# Fitting a nanobody to a Rap1a immunity protein

The target is a Rap1a immunity protein domain-containing protein from Pseudomonadota, or possibly one domain of it: MVLFATPTAADHMYVDTETLSGWCEPYKVGDPGPGPLCAGYINGVADILAHGVPLHAQWACIPHTVSLNELRNLIFLQLDLVVNELDQDSSGGHKNAHIWVAEVLAGAYPCFPPNGE

The starting binder is a 117-residue nanobody: QVQLVESGGGLVQPGGSLRLSCAASRSTLSNYNMGWYRQAPGKERESVASHTVVGVTNYADSVKGRFTISRDNAKNTVYLQMNSLKPEDTAVYYCTTYLTPSSKTSWGQGTQVTVSS

This is the structural model for those sequences.
Amino acid sequence: MVLFATPTAADHMYVDTETLSGWCEPYKVGDPGPGPLCAGYINGVADILAHGVPLHAQWACIPHTVSLNELRNLIFLQLDLVVNELDQDSSGGHKNAHIWVAEVLAGAYPCFPPNGE
Amino acid sequence: QVQLVESGGGLVQPGGSLRLSCAASRSTLSNYNMGWYRQAPGKERESVASHTVVGVTNYADSVKGRFTISRDNAKNTVYLQMNSLKPEDTAVYYCTTYLTPSSKTSWGQGTQVTVSS
């Protein structure tokens, strides 16, 4: 697999990390504003990964005891870092939000099969 | 960008113990996944231990039961306690941080551990 994905004419990005951050900012401080968009987006990605379906080759092994609220709080912490880094980074502004969320969850809850990856 | 400084390496007899430290600056460790890697002469770099942002730990089979990774967020430091050291553990040990599996990894300069009778 090549290290760089080349976009095709059918390649779409409906929600990037900046958009997701904008939805999540009011929710983080208890504001009911666009909170349902933030929560729903994160919950959807988490649900797919928790059922063992990878996203963009990201696998996460999330224990059954971990709540959606815990997963959302993790995403909130990491969003602030990524948005600030993208503002400082020369390589590109926006990441696909669902891929980025999957990468965060896979990094925090990696899969360790007994005989391999 | 996170700056990492390793310490605690040295020469030790088989069966001995060492505690490696990795102090971070320019950012708080609590937001990062942390890892220890090692590289012996003529060998590829290998993962030794990891401690994710949510506290999930993993160890290479060769060190499981002998090494313990931990972090102290108040001191912004991650540790690797190495017990029952073997000559096979001789390597340069590197501390790392990352936000996601695909993001740029920050590395320290490394600290030499030598296990010799």

The site spans helical target residues from Leu74 to Ala108 and a loop running on through Tyr109, Pro110 and Phe112. The nanobody meets it with all three of its binding loops, CDR1, CDR2 and CDR3. Numbering is sequential along each chain and follows no antibody scheme.

Every structure and outcome here is a model's prediction, plausible but untested by experiment. Each step makes one or two replacements in the incumbent, the best design so far, and is compared with it.

## CDR2 and CDR3 against the helices

What happens with Val54Trp/Pro101Asp? The variant is far less likely to bind, by the model, which cannot settle on a placement for it. In the starting binder, Val54 of CDR2 nestles against the target's Leu74, Ala108 and Tyr109, while Pro101 of CDR3 rests on Glu103 and Gly107. Tryptophan may be too bulky, or aspartate may be repelled by Glu103, and the pair cannot tell us which.

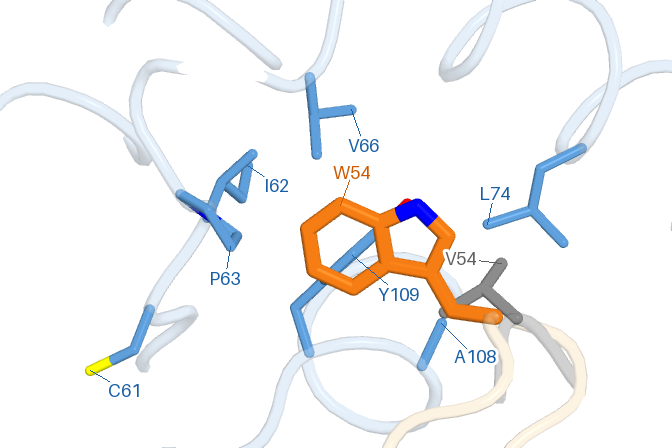
Val54Trp, laid onto the earlier pose near target Leu74, Ala108 and Tyr109, with the old side chain gray, the new one orange and target residues blue. Only one of the repeated predictions is pictured each time, with dashes for its possible hydrogen bonds; some don't hold up in repeat predictions, and the text doesn't count them.

How does Val54Phe/Tyr98Leu fare? It is far inferior by the score, again with no reliable pose. The binder's Tyr98, in CDR3, only grazes the target's Gly107, so suspicion falls on the more closely packed position 54. Both aromatic rings tried there could be crowding a space suited to valine, though neither is tested alone.

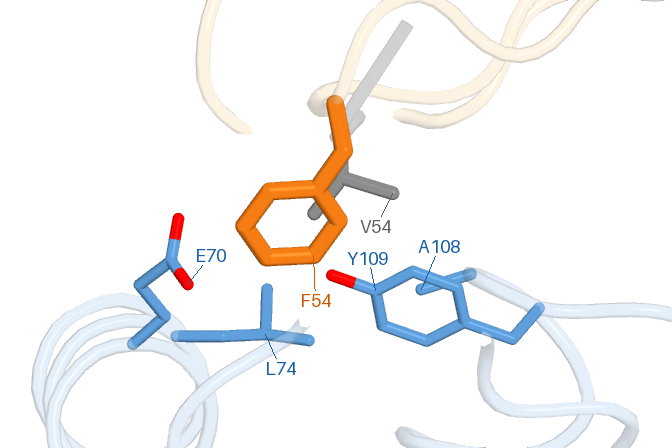
Val54Phe, laid onto the earlier pose beside target Glu70, Leu74, Ala108 and Tyr109.

Can CDR3 take Leu99Asp? This single replacement gives a much poorer predicted binder, and the model loses the pose. The binder's Leu99 lies against the target's Leu81, a pairing that shields both greasy side chains from water. Aspartate probably gives up that packing and brings a charge to a surface that cannot compensate for it.

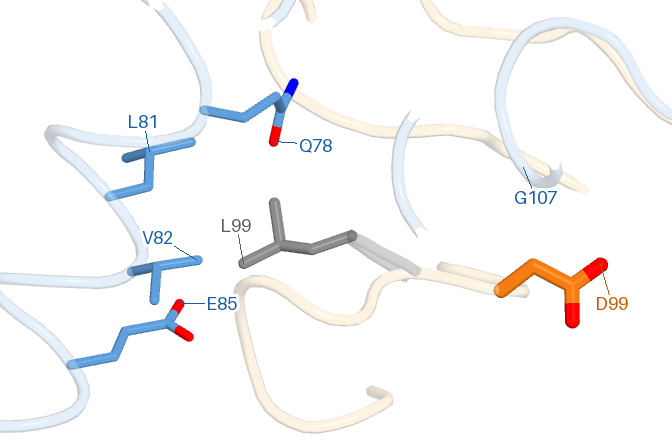
Leu99Asp, laid onto the earlier pose near target Gln78, Leu81, Val82 and Glu85.

## The surface from Gly107 to Phe112

What does Thr52Tyr do in CDR2? By the model, binding becomes much less likely, and no dependable complex emerges. The binder's Thr52 hydrogen-bonds to the backbone of the target's Ala108 and packs against Ala108 and Pro110. Tyrosine also has a hydroxyl, but holds it at the far end of a ring, presumably too far out to make the same bond.

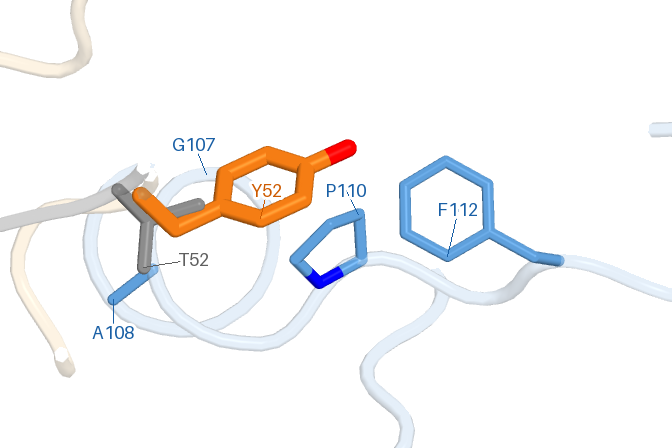
Thr52Tyr, laid onto the earlier pose by target Gly107, Ala108, Pro110 and Phe112.

What about Thr52Phe/Thr100Lys? The score puts it far below the incumbent, and its placement is uncertain. Phenylalanine has no side-chain group to replace Thr52's hydrogen bond. In CDR3, Thr100 sits against the target's Glu103 and Val104, where lysine could in principle pair with the acid, but any such benefit is hidden in the joint result.

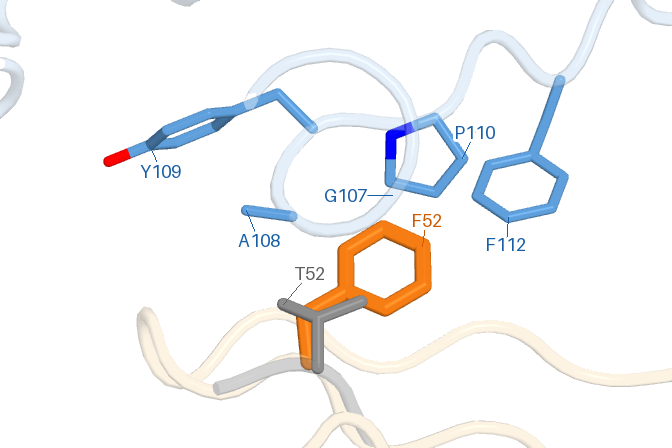
Thr52Phe, laid onto the earlier pose along target Gly107 to Pro110 and Phe112.

How does the design respond to Asn33Val/Thr100Ala? It becomes a far poorer predicted binder, without a trustworthy pose. Asn33 of CDR1 only brushes the target's Gly107 and Ala108, and valine removes its polar amide. Alanine at 100 offers less surface to the target's Glu103 and Val104. Either loss could matter.

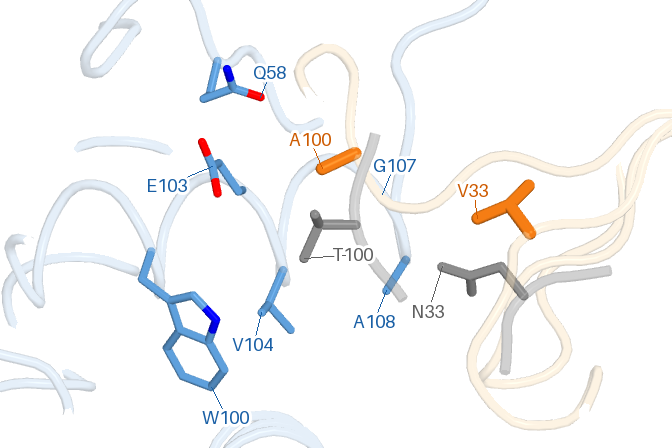
Asn33Val/Thr100Ala, with target Trp100, Glu103, Val104, Gly107 and Ala108.

Where does Asn33Tyr/Asn58Arg land? Far behind the incumbent by the score, with no convincing placement. Both binder asparagines touch the target only lightly, Asn33 at Gly107 and Ala108, and Asn58, by CDR2, at Phe112. The new side chains are much larger and may not fit, but such faint contacts do not explain so large a drop.

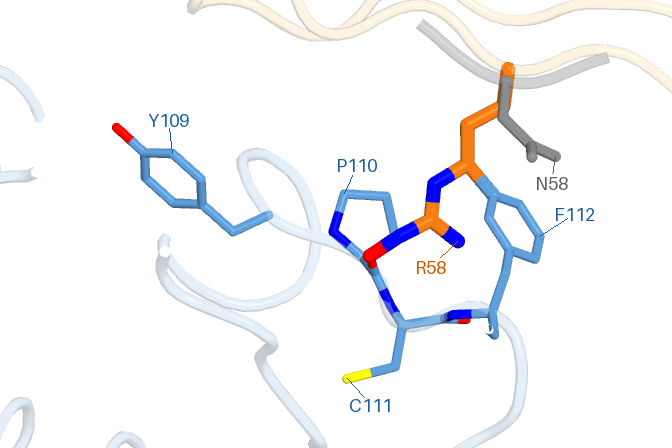
Asn58Arg, near target Tyr109, Pro110, Cys111 and Phe112.

What does Asn58Asp do alone? The variant is about as likely to bind as before, by the model, and the incumbent stays. Aspartate keeps asparagine's shape while adding a negative charge, and the glancing touch on the target's Phe112 becomes a packing contact. Evidently a firmer contact need not improve the whole design.

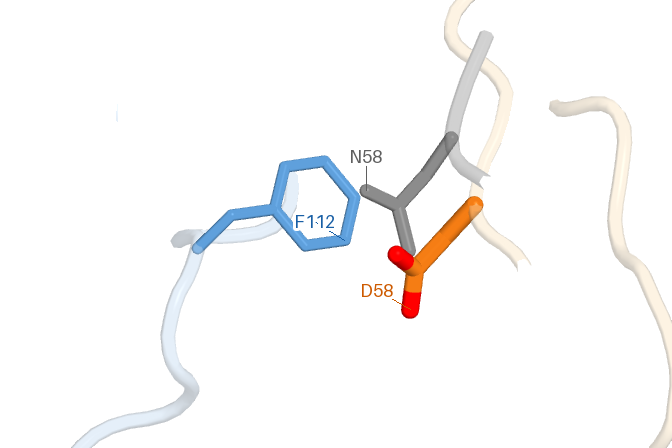
Asn58Asp, beside target Phe112.

How does Thr52Val/Asn58Leu compare? It is a much poorer predicted binder, and the model cannot place it with confidence. Valine is nearly threonine's shape, with a methyl in place of the hydroxyl, so the result fits a need for the hydrogen bond to the target's Ala108. Leucine looks a reasonable partner for the target's Phe112, but it cannot be cleared of blame.

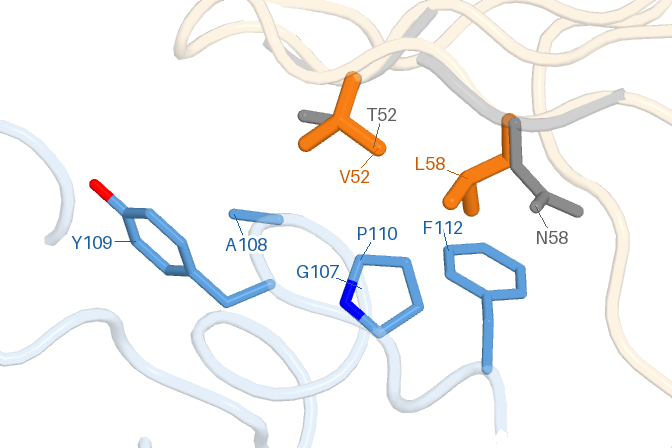
Thr52Val/Asn58Leu, laid onto the earlier pose next to target Ala108, Pro110 and Phe112.

And Thr52Gln/Asn58Ala? This pair is far inferior by the score and yields no firm pose. Glutamine can donate a hydrogen bond, but its longer, flexible arm may overshoot the backbone of the target's Ala108. Alanine at 58, meanwhile, has less reach toward the target's Phe112.

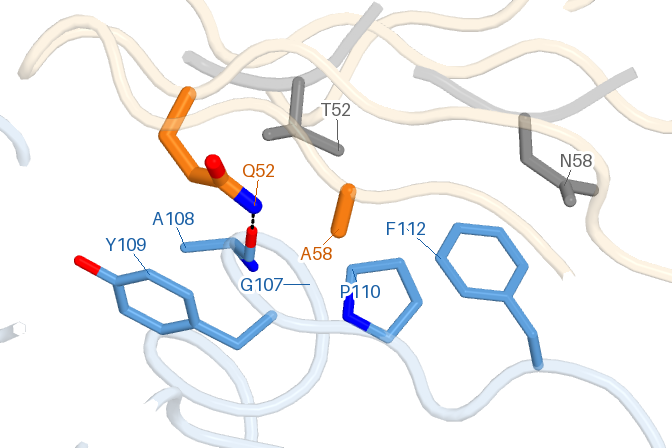
Thr52Gln/Asn58Ala, with target Gly107 to Pro110 and Phe112.

## CDR1 and the Leu81 helix

What comes of Asn31Tyr/Thr100Ile? The variant is a better predicted binder and becomes the incumbent, so both replacements carry forward. In CDR1, Asn31 packs only on the target's Leu81, whereas Tyr31 covers Leu77 as well and forms a hydrogen bond from its own backbone to Gln78. Ile100 keeps threonine's contacts with the target's Glu103 and Val104, using a larger, wholly nonpolar side chain. Burying more greasy surface is a plausible reason for the gain, though the credit cannot be divided.

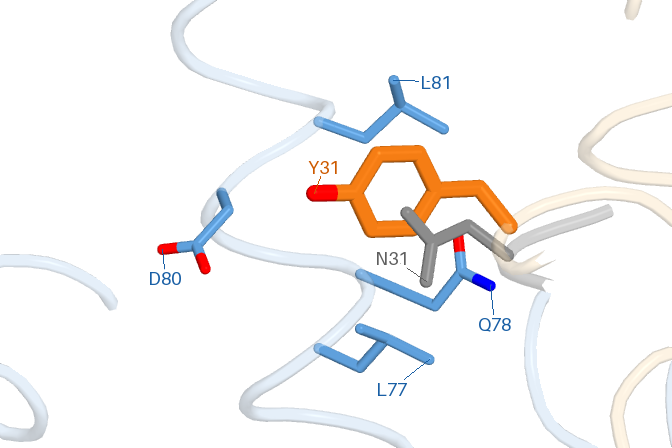
Asn31Tyr, against target Leu77, Gln78, Asp80 and Leu81.

What follows from Tyr31Arg/Ser102Leu? It is less likely to bind, by the model, and is set aside. Arg31 keeps tyrosine's contacts and adds a salt bridge to the target's Asp80. In CDR3, Leu102 trades serine's hydrogen bond to the target's Glu103 for packing on Leu86. The pose shifts, so that the binder's Pro101 gains the target's Trp100 but leaves Gly107, and Ile100 comes off Val104. The salt bridge, probably exposed to water, appears not to repay those losses.

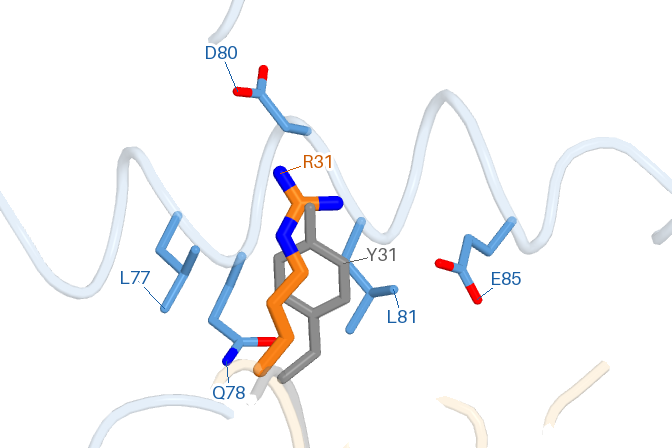
Tyr31Arg, with target Leu77, Gln78, Asp80, Leu81 and Glu85.

## Around Ala108 and Glu103

How does the new incumbent take Thr52Leu? The variant is far inferior by the score, with no stable placement. Leucine might suit the nonpolar Ala108 and Pro110 of the target, but it is bigger than threonine and cannot make the hydrogen bond. With nothing else changed, this is good evidence that greasiness alone does not serve at position 52.

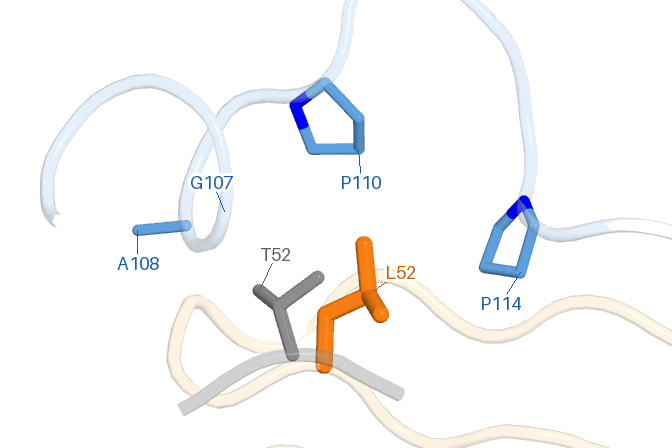
Thr52Leu, near target Gly107, Ala108, Pro110 and Pro114.

What is the effect of Asn33Lys/Asn58Lys? Predicted binding is much poorer, and the pose becomes unreliable. In this incumbent the binder's Asn58 packs on the target's Phe112, while Asn33 still just skims Gly107 and Ala108. Long, charged side chains may sit badly against these uncharged residues. Every variant that alters Asn33 has fallen sharply, though always with a second replacement alongside.

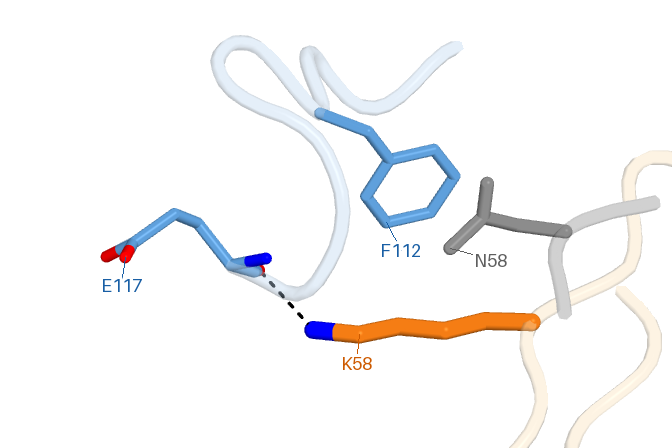
Asn58Lys, with target Phe112 and Glu117.

What does CDR3 make of Pro101Leu/Ser102Gly? The variant is level with the incumbent by the score and is not adopted. Proline's packing on the target's Glu103 and Gly107 dwindles to a light touch of leucine on Gly107. Glycine loses serine's hydrogen bond to Glu103 and makes no lasting contact. Those interactions therefore look dispensable, so losing Ser102's bond is unlikely to explain the Tyr31Arg/Ser102Leu result on its own.

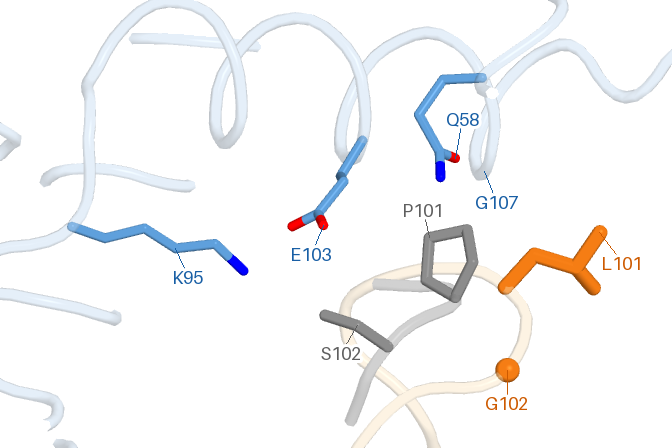
Pro101Leu/Ser102Gly, near target Gln58, Lys95, Glu103 and Gly107.

How does CDR2 handle Thr52Asn/Val53Tyr? The model finds it far less likely to bind and offers no credible pose. Asparagine is small and polar, but its flat amide has a different geometry from the hydroxyl that bonds to the target's Ala108. The binder's Val53 packs on the target's Leu74 and Ala108, where a tyrosine ring may lack room. Either replacement could be responsible.

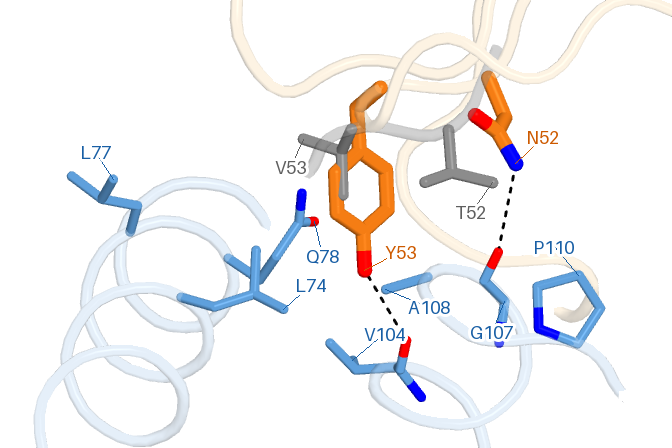
Thr52Asn/Val53Tyr, with target Leu74, Leu77, Val104, Ala108 and Pro110.

## CDR3 and the helical face

What does Pro101Phe bring? It is superior by the score and becomes the incumbent. Where proline rests on the target's Glu103 and Gly107, phenylalanine reaches into a largely nonpolar patch formed by Gln78, Leu81, Val82, Trp100 and Val104.

The pose shifts with it. The binder's Tyr32 now packs on the target's Leu81, Asn33 hydrogen-bonds to the backbone of Gly107, and Ile100 meets Gln78, while both Ile100 and Ser102 let go of Glu103. The gain belongs to this one replacement, probably because a broad, flat ring fills a patch that neither proline nor the earlier leucine occupies.

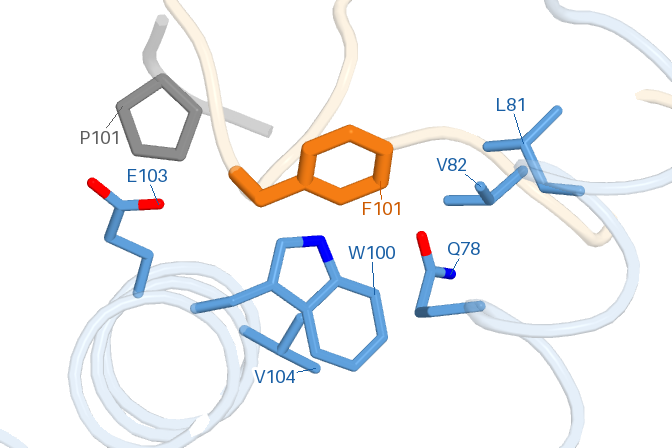
Pro101Phe, with the old binder laid onto the new pose, among target Gln78, Leu81, Val82, Trp100, Glu103 and Val104.

Does Tyr98Lys make a difference? It is neither a better nor a poorer predicted binder to any real degree, and tyrosine stays. In this pose, neither side chain at binder position 98 keeps contact with the target, which fits the indifference to swapping a ring for a charge.

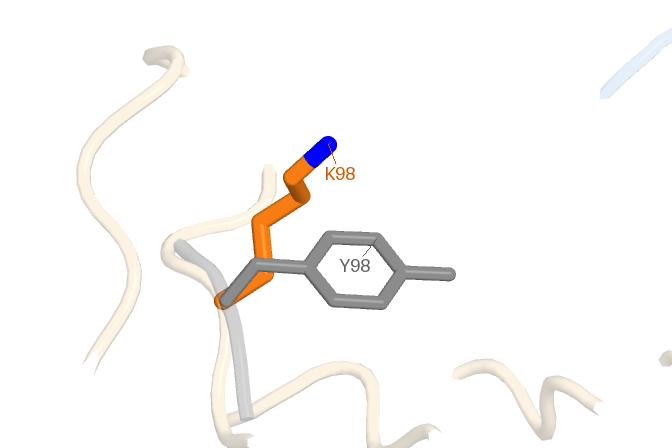
Tyr98Lys, with no target residue close enough to be drawn.

## What the target asks of a binder

The best design overall carries Asn31Tyr/Thr100Ile/Pro101Phe: QVQLVESGGGLVQPGGSLRLSCAASRSTLSYYNMGWYRQAPGKERESVASHTVVGVTNYADSVKGRFTISRDNAKNTVYLQMNSLKPEDTAVYYCTTYLIFSSKTSWGQGTQVTVSS

It is far superior to the starting nanobody by the score, although the model is only moderately confident of its interface.

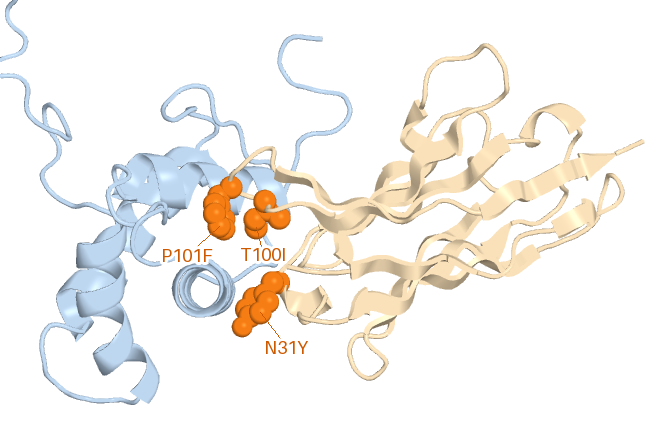
The whole final complex, with the target pale blue, the binder pale orange and the side chains that differ from the start as orange spheres.

The predictions favor generous nonpolar coverage of the target's helical face. The clearest case is phenylalanine at binder position 101, set among the target's Leu81, Val82, Trp100 and Val104. Tyr31 over the target's Leu77 and Leu81 and Ile100 against Val104 are favored as a pair, and the binder's Leu99 and Tyr32 complete the packing around Leu81.

Near the target's Gly107 and Ala108, the predictions favor small, closely fitted side chains. Binder position 52 calls for threonine, seemingly for both its size and its hydrogen bond to the target's backbone. Val53, Val54 and Asn33 also look worth keeping, though that evidence comes only from paired replacements. Binder position 58 accepts asparagine or aspartate beside the target's Phe112, and positions 98 and 102 appear to contribute little.

The model argues against replacing Thr52, putting aspartate at 99 and, less certainly, adding bulky rings at 53 or 54. It also gives little reason to chase a salt bridge to the target's Asp80 or a hydrogen bond to Glu103 at the expense of nonpolar packing.